A lone tryptophan, set in a loop near a group of histidines and an acidic patch, marked the site addressed on a DinB-like domain-containing protein from Pirellulaceae. The binder was a 120-residue nanobody. All structures and outcomes were computed, and none was measured.

Target sequence: MNELLRTIEAYAKGPDRLESAVAGLAREQRHAKPGPGDWSIHEVVVHLADSDSVSIERMKRIAAMEEPKLLDYDETAFIRELKPELQTIEDALLLFRVNRRQWSRVLRTLPESIFDRVGHHSVSGPVSLRQMIPLYIEHLEGHLAFIRQKRERLMCPLETEQ

Starting nanobody: QVQLQESGGGSVQAGGSLRLSCVASGSVLFIKVMDWYRQAPGKQRELVAGITIDGRTDYGDFVKGRFTISRDNAKNTVYLQMDSLKPEDTAVYYCAADRDRPPRSERNYWGHGTQVTVSS

Predicted complex (target, then binder):
Amino acid sequence: MNELLRTIEAYAKGPDRLESAVAGLAREQRHAKPGPGDWSIHEVVVHLADSDSVSIERMKRIAAMEEPKLLDYDETAFIRELKPELQTIEDALLLFRVNRRQWSRVLRTLPESIFDRVGHHSVSGPVSLRQMIPLYIEHLEGHLAFIRQKRERLMCPLETEQ
Amino acid sequence: QVQLQESGGGSVQAGGSLRLSCVASGSVLFIKVMDWYRQAPGKQRELVAGITIDGRTDYGDFVKGRFTISRDNAKNTVYLQMDSLKPEDTAVYYCAADRDRPPRSERNYWGHGTQVTVSS
């Protein structure tokens, strides 16, 4: 239980980490693409909001349903086809924050046995709720690293106390 | 955490063949892409081939039909069959993977590499 609660708290801190990673960027910097076909920082944030909406719906199915089916989605197609420039960074950040805040509140109350329940992903096979939480901590951290790299290429690295 | 372990590298004469393997272990859920990259001394790392979990493939232009990527999802393993090898194929070959299908420049997981040497 204590390790699980620590993991849930790390998951819940994700919105503050994402907001900090994109702080102080002008619109042009957020929309700059490092190379052909690459995602801008703006598109990464939109993707993170999409990913969280999908993952939280999956986790809710696992927690509330008996061995649910979980559908794959094509995250690149979402960015390519669904007009990410119309999806504001402010709304994407708000979606990410509200989704994680609300879901974390629920996660803290669930009996530990619920975290061993399994859903069946259409491509990846069986997955437990316990497995999903650290995956989405890691998923965010991977994109934060790429955001930092993009900022360095734009000559606008994060201002932090070293 | 995902660990990637390459195998199957070695030395071969021009015109020969090699088959590389890369096994993913650890937290392997939702690995949607697996790729092979290569890097020769003094050169930039370049895409050789990539394959998505649903079987879509992509190849670097220099491959010209000589290499074939395949994937065994049950074993979390990707393979690279390399035929008609040339001395310019000499490089360290790296396995890479990610839980998303982002643009090619962004992979979170990398292997340590396996040397391929093609002698004339």
């Amino acid at each position: 239980m204590n390790e699980l609660l620590r993991t849930i708290e790390a998951y819940a801190k994700g919105p503050d980490r994402l907001e900090s990673a994109v702080a102080g960027l002008a619109r042009e910097q957020r929309h700059a693409k490092p190379g052909p076909g690459d995602w801008s920082i703006h598109e990464v944030v939109v993707h993170l909001a999409d990913s969280d909406s999908v993952s939280i719906e999956r986790m809710k199915r696992i927690a509330a349903m008996e061995e649910p089916k979980l559908l794959d989605y094509d995250e690149t197609a979402f960015i390519r086809e669904l007009k990410p420039e119309l999806q504001t960074i402010e709304d994407a950040l708000l979606l990410f924050r509200v989704n994680r805040r609300q879901w974390s509140r629920v996660l803290r109350t669930l009996p530990e046995s619920i975290f061993d329940r399994v859903g069946h992903h259409s491509v990846s096979g069986p997955v437990s709720l316990r497995q999903m939480i650290p995956l989405y901590i890691e998923h965010l951290e991977g994109h934060l690293a790429f955001i930092r790299q993009k900022r360095e290429r734009l000559m606008c690295p994060l201002e932090t106390e070293q | 955490q995902v660990q990637l372990q390459e195998s199957g590298g070695g030395s071969v004469q021009a015109g020969g063949s090699l088959r590389l393997s890369c096994v993913a272990s650890g937290s392997v859920l939702f690995i949607k892409v697996m790729d092979w990259y290569r890097q020769a001394p003094g050169k930039q790392r370049e895409l050789v081939a990539g394959i998505t979990i649903d079987g879509r493939t992509d190849y670097g232009d220099f491959v010209k039909g000589r290499f074939t990527i395949s994937r065994d999802n049950a074993k979390n393993t990707v393979y690279l069959q390399m035929d008609s090898l040339k001395p310019e194929d000499t490089a360290v070959y790296y396995c890479a993977a990610d839980r998303d299908r982002p643009p090619r420049s962004e992979r979170n997981y990398w292997g340590h590499g396996t040397q391929v040497t093609v002698s004339s």

Residues were numbered sequentially along each chain, without an antibody numbering scheme. Each mutant was made from, and compared with, the best design so far, called the incumbent. Changed residues always belonged to the nanobody, and their contact partners to the target.

The first mutant changed Leu29 to Phe in CDR1, where the leucine lay against Val127, Gln131 and Leu135. The modelled interaction was essentially unchanged, and the starting design stayed. The ring covered the same residues, suggesting that either hydrophobic side chain suited this patch.

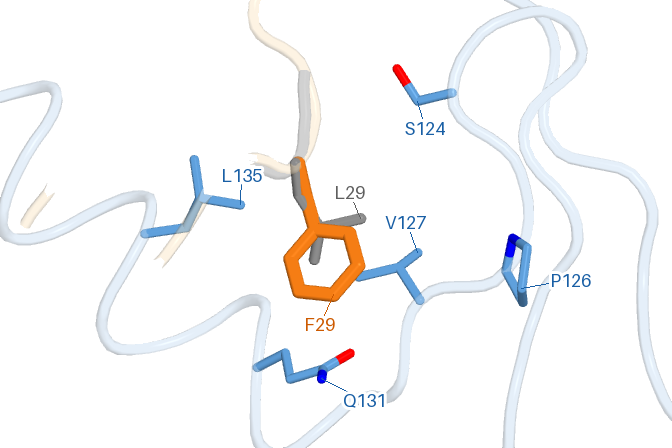
Leu29 to Phe near Val127, Gln131 and Leu135, with the old side chain gray, the new one orange and target residues blue. Only one of the repeated predictions is pictured each time, with dashes for its possible hydrogen bonds; the text follows the consensus of the predictions, so the two can differ.

The second mutant combined Leu29 to Arg, Phe30 to Leu and, in CDR3, Glu106 to Gln. Beside Leu29, Phe30 had touched His121, Ser124 and Leu135, while Glu106 had lain on Phe146 and paired with Lys150. The modelled interaction became far weaker. No reliable pose emerged, so a charge on the hydrophobic patch and a forfeited salt bridge were only possible causes.

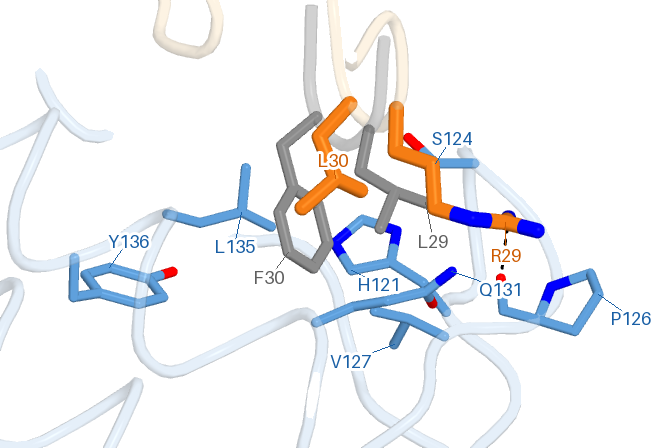
Leu29 to Arg and Phe30 to Leu near His121, Val127 and Leu135.

Next came Lys32 to Leu, replacing a CDR1 residue that formed salt bridges with Asp72 and Glu75 and a hydrogen bond to the Tyr73 backbone. The modelled interaction strengthened, and this mutant became the incumbent. Leu32 only grazed Glu75, Val123 and Ser124, and the salt bridge from the nanobody's Arg56 to Asp74 lapsed. Its Arg101 already engaged the lysine's partners, so removing a second positive charge may have relieved crowding.

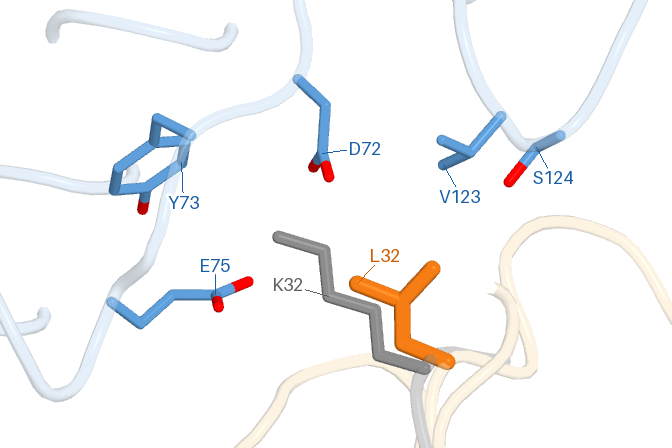
Lys32 to Leu near Asp72, Tyr73 and Glu75.

Phe30 to Met was then paired with Asn108 to Asp in CDR3. Phe30 now rested on His121, Ser124, Val127 and Leu135, and Asn108 on Phe146. A much weaker modelled interaction resulted. Methionine kept His121 and Ser124 but missed the aliphatic pair, and Asp108 hardly reached Gly142 and Phe146. Thinner packing at either position could have been responsible.

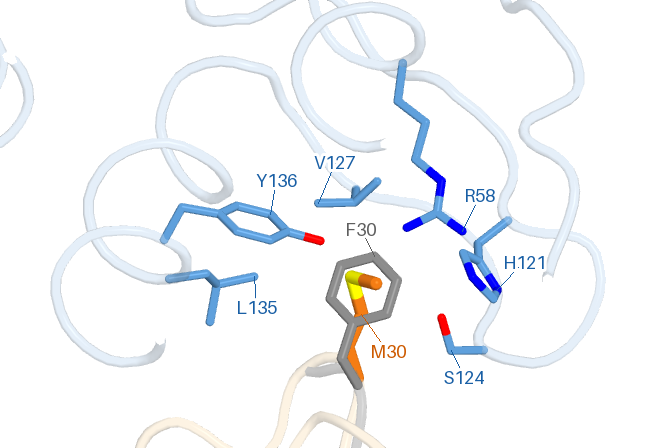
Phe30 to Met near His121, Ser124, Val127 and Leu135.

Another mutant carried Pro102 to Thr and Tyr109 to Phe, both in CDR3. The proline had sat against Trp39, and the tyrosine had packed on and hydrogen-bonded to Glu138. The modelled interaction grew stronger, and both changes were carried forward. Thr102 stayed on Trp39, Phe109 merely brushed Glu138, and the nanobody's Arg56 regained Asp74. The loop may have settled better without proline, though neither change was tested alone.

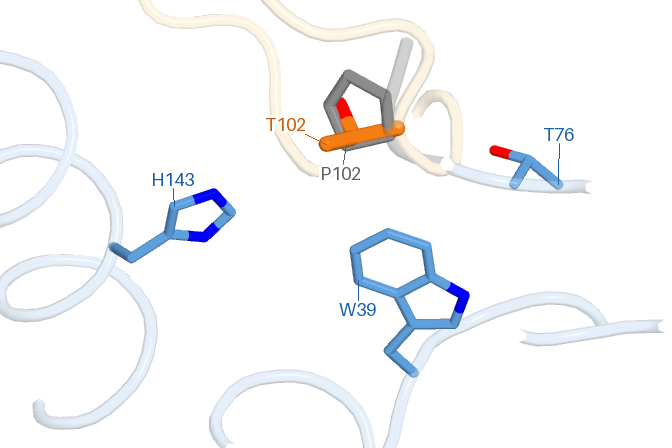
Pro102 to Thr near Trp39, Thr76 and His143.

Arg101 to Tyr altered the CDR3 residue that formed salt bridges with Asp72 and Glu75 and hydrogen-bonded to the Tyr73 backbone. The modelled interaction weakened sharply. Tyrosine hydrogen-bonded to Asp72, but the salt bridges were gone, as was the bond from the nanobody's Asp100 to His143. The acidic patch apparently needed a positive charge here.

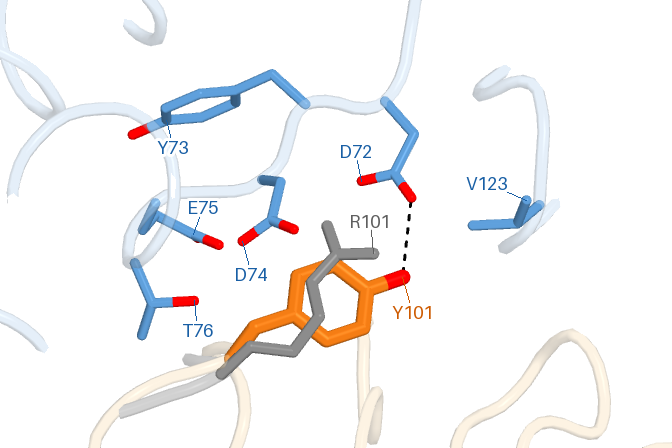
Arg101 to Tyr near Asp72, Tyr73 and Glu75.

The following mutant joined Ser27 to Tyr in CDR1 with Arg101 to Gly and Asn108 to Gln. Arg101 had held the acidic patch, whereas Ser27 had only skimmed Leu135, and Asn108 Gly142 and Phe146. Here the modelled interaction was far weaker. Tyr27 gained Gln131 and Leu135, and Gln108 met Glu138, but Gly101 offered just a backbone hydrogen bond to Glu75. The new packing probably could not make up for the missing arginine.

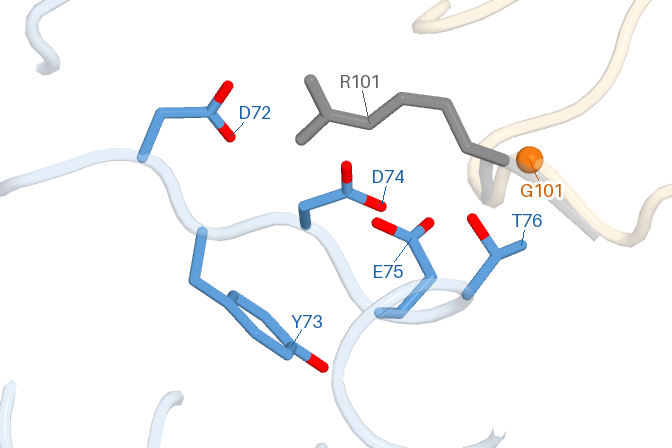
Arg101 to Gly near Asp72, Glu75 and Thr76.

Asp54 to Glu, in CDR2, accompanied Arg101 to Thr. Asp54 had lain near the like-charged Asp72, one of the arginine's partners. The pair greatly weakened the modelled interaction. Glu54 remained near Asp72, and Thr101 hydrogen-bonded to Glu75 and Thr76, suggesting again that neutral bonds were no substitute for charge pairing.

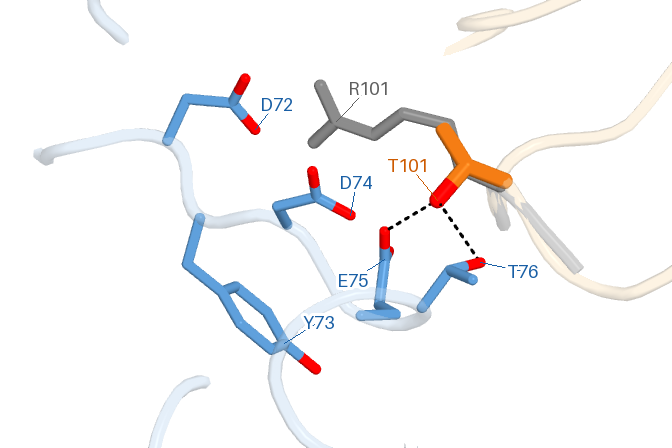
Arg101 to Thr near Asp72, Glu75 and Thr76.

Ile53 to Gly, Arg99 to Trp and Asp100 to Ser were tried together. In CDR2, Ile53 had packed against Val123; in CDR3, Arg99 had lain on Leu135 and paired with Glu138, and Asp100 had hydrogen-bonded to His47, His139 and His143. The modelled interaction came out much weaker. Gly53 scarcely met Val123, Trp99 lay on Glu138 and His139 without a salt bridge, and Ser100 left the histidines for Glu75. Any of these losses could have mattered.

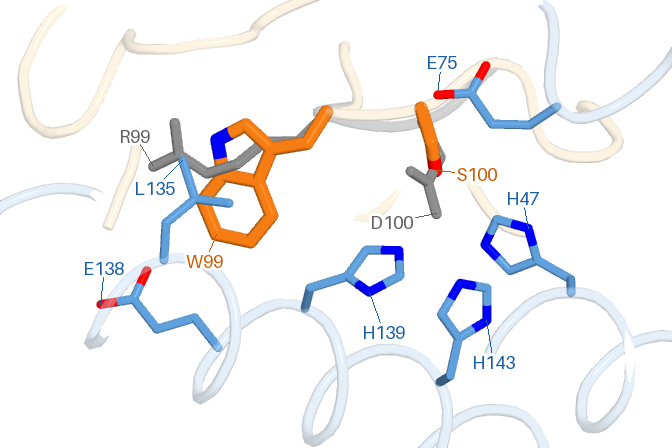
Arg99 to Trp and Asp100 to Ser near His47, Glu138, His139 and His143.

Arg101 to Tyr was then combined with Glu106 to Arg, replacing the partner of Asp72 and Glu75 and that of Lys150. The modelled interaction weakened by a wide margin. Tyr101 again hydrogen-bonded to Asp72, while Arg106 kept Phe146 but put a positive charge beside Lys150. The tyrosine had caused a large loss alone, so any added cost of that repulsion was unclear.

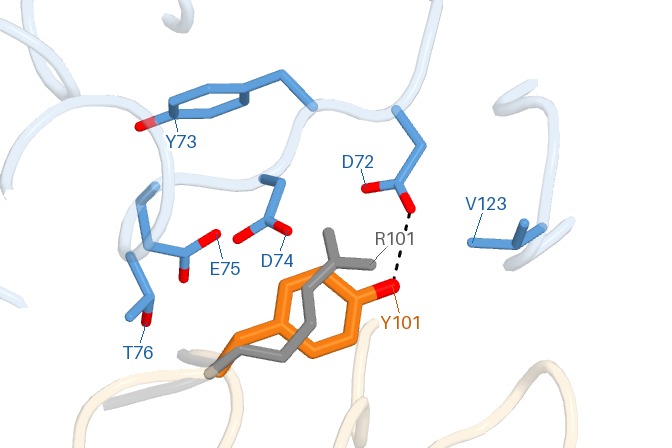
Arg101 to Tyr near Asp72, Glu75 and Thr76.

A further mutant brought together Leu29 to Phe, Phe30 to Leu and Thr102 to Ser. Leu29 had covered Val127, Gln131 and Leu135, Phe30 had covered His121, Ser124, Val127 and Leu135, and Thr102 had touched Trp39. A stronger modelled interaction made this the new incumbent. Phe29 took over the former partners of Phe30, Leu30 packed on His121 with a backbone hydrogen bond to Ser124, and Ser102 remained on Trp39. Since Phe29 alone had made no difference earlier, the exchange of ring and leucine may have worked jointly, although the serine could also have contributed.

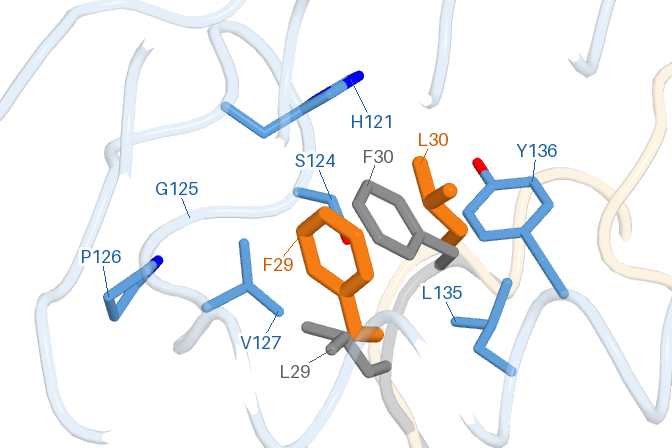
Leu29 to Phe and Phe30 to Leu near His121, Ser124, Val127 and Leu135.

Leu30 to Thr then replaced the side chain resting on His121. This left the modelled interaction far weaker. Threonine touched Val123 and added a hydrogen bond to Ser124 but lost His121, while the nanobody's Ile53 came off Val123 and Ser124, and its Arg99 off Leu135. A short polar side chain seemed unable to keep the surrounding residues seated.

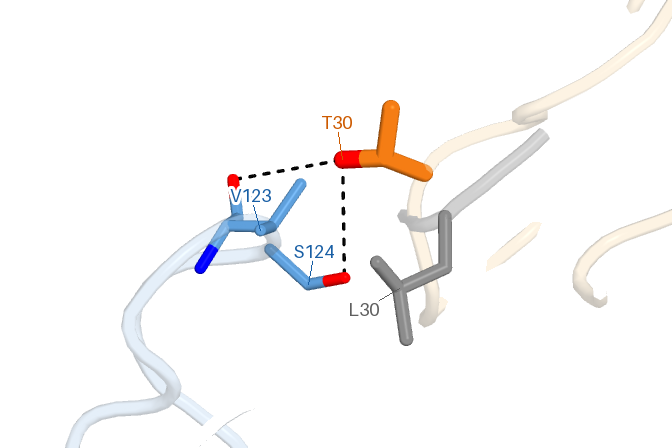
Leu30 to Thr near Val123 and Ser124, with the old binder laid onto the new pose.

The next mutant comprised Leu30 to Asp, Ile53 to Ala and Arg99 to Lys. Leu30 had contacted His121, Ile53 both Val123 and Ser124, and Arg99 both Leu135 and Glu138. The modelled interaction weakened substantially. Asp30 bonded to Ser124 but lost His121, and Ala53 hardly reached Val123. Because Lys99 preserved the arginine's contacts, lost hydrophobic packing was the likelier cause.

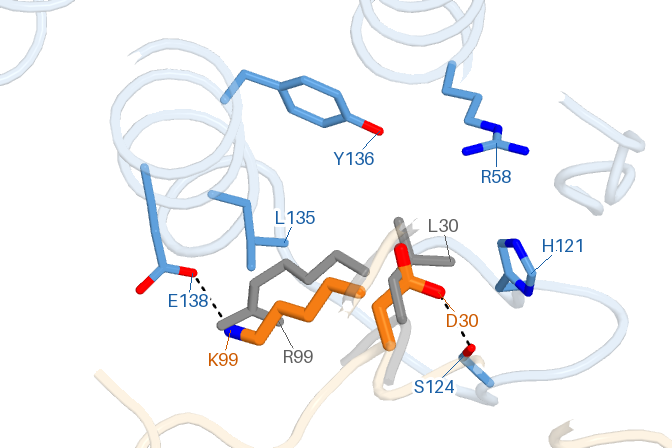
Leu30 to Asp and Arg99 to Lys near His121, Ser124, Leu135 and Glu138.

Arg56 to Asn, in CDR2, was tested with Arg101 to Leu. The former arginine had paired with Asp74, the latter with Asp72 and Glu75. The result was a far weaker modelled interaction. Asn56 found no lasting partner, and Leu101 kept only packing and a backbone bond with Glu75, so the likely cause was an acidic patch left without counter-charges.

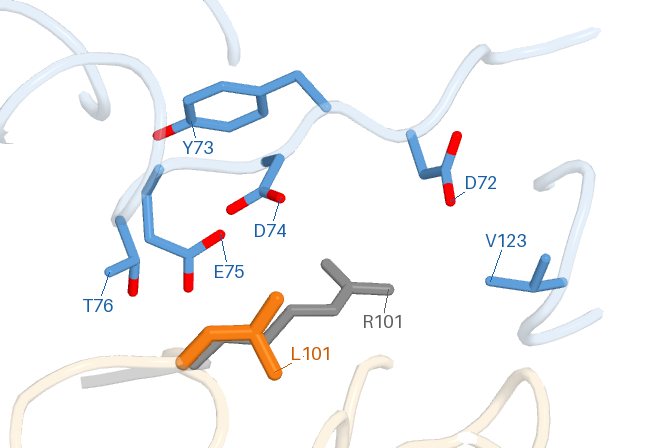
Arg101 to Leu near Asp72, Asp74 and Glu75.

Arg56 to Lys came with Arg107 to Tyr in CDR3, replacing the partner of Asp74 and a residue at the fringe of Phe146. The modelled interaction got weaker. Tyr107 stayed equally peripheral, and Lys56 made no stable contact despite its charge. The shorter lysine may have failed to reach Asp74, though the changes were not separated.

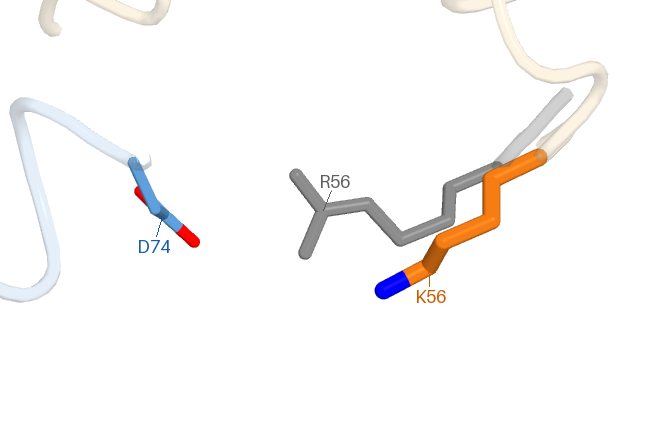
Arg56 to Lys near Asp74.

Arg99 to Ile was tested alone, at the residue spanning Leu135 and Glu138. It made the modelled interaction much weaker. Isoleucine packed on Leu135, Tyr136 and His139 but could form no salt bridge, and the nanobody's Phe29 slipped off His121 and Ser124. Extra hydrophobic contact apparently did not repay the lost charge pair and the disturbance to CDR1.

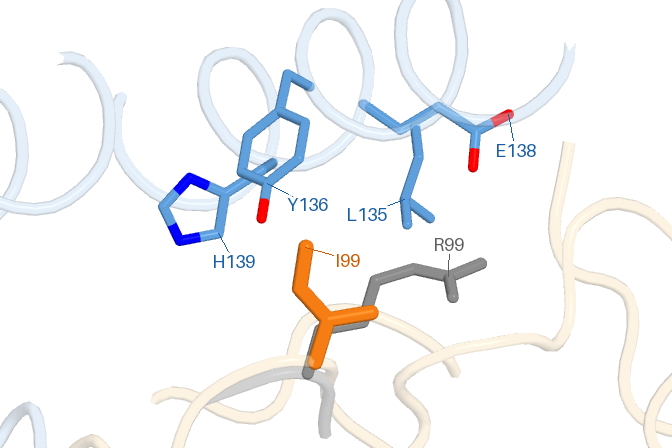
Arg99 to Ile near Leu135, Tyr136, Glu138 and His139.

Leu30 to Val was combined with Pro103 to Thr in CDR3. The leucine had lain on His121, and the proline against Gly37, Asp38 and Trp39. The modelled interaction weakened greatly. The mutant could not be placed with confidence, so there were no dependable contacts to explain the loss.

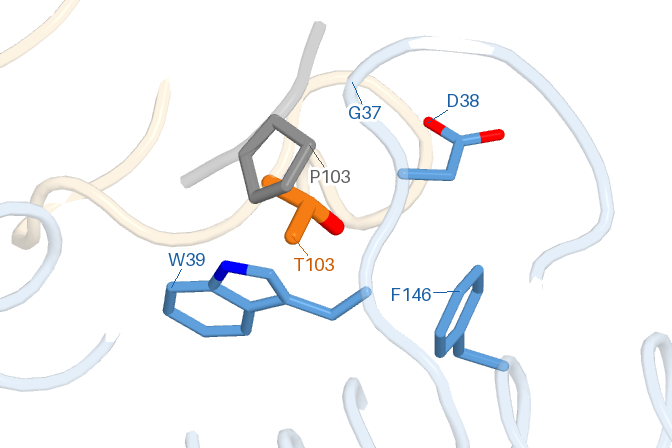
Pro103 to Thr near Gly37, Asp38 and Trp39.

Phe29 to His and Arg56 to His replaced the ring covering His121, Ser124, Val127 and Leu135 and the arginine paired with Asp74. A much weaker modelled interaction followed. The pose was again uncertain, but histidine, more polar than phenylalanine and mostly uncharged, plausibly suited neither role.

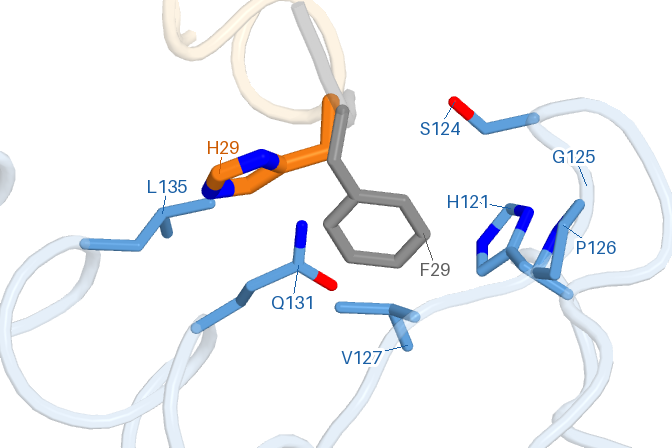
Phe29 to His near His121, Val127 and Leu135, with the variant laid onto the earlier design's pose.

The best design overall carried Leu29 to Phe, Phe30 to Leu, Lys32 to Leu, Pro102 to Ser (by way of Thr) and Tyr109 to Phe. Its interface was confidently predicted, and its modelled interaction was far stronger than that of the starting nanobody.

Final nanobody: QVQLQESGGGSVQAGGSLRLSCVASGSVFLILVMDWYRQAPGKQRELVAGITIDGRTDYGDFVKGRFTISRDNAKNTVYLQMDSLKPEDTAVYYCAADRDRSPRSERNFWGHGTQVTVSS

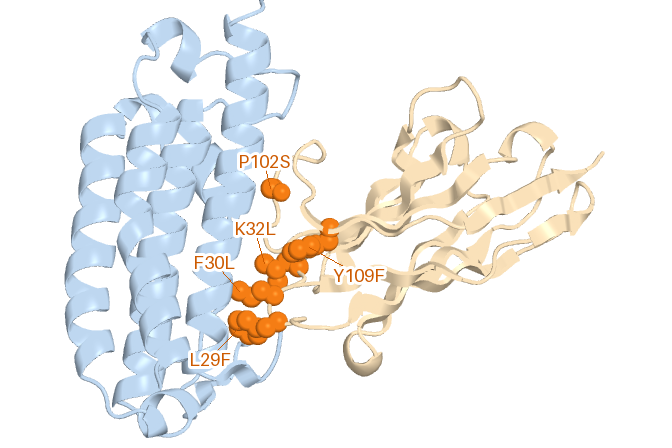
The final complex, with the target pale blue, the binder pale orange and side chains differing from the start as orange spheres.

On this target, the predictions favored positive charges at selected binder positions: Arg101 against Asp72 and Glu75, and a long basic side chain at 99 against Leu135 and Glu138. They preferred leucine to lysine at 32 and gave weaker support to Arg56 opposite Asp74. They also favored hydrophobic cover from His121 to Leu135, supplied by Phe29, Leu30 and Ile53. The best design retained Asp100 among His47, His139 and His143, Pro103 beside Ser102 on Trp39, and Glu106 against Lys150, although none of these was changed alone. The predictions argued against neutral residues at 99 or 101, short or polar ones at 30 and, less certainly, polar ones at 29 or small ones at 53.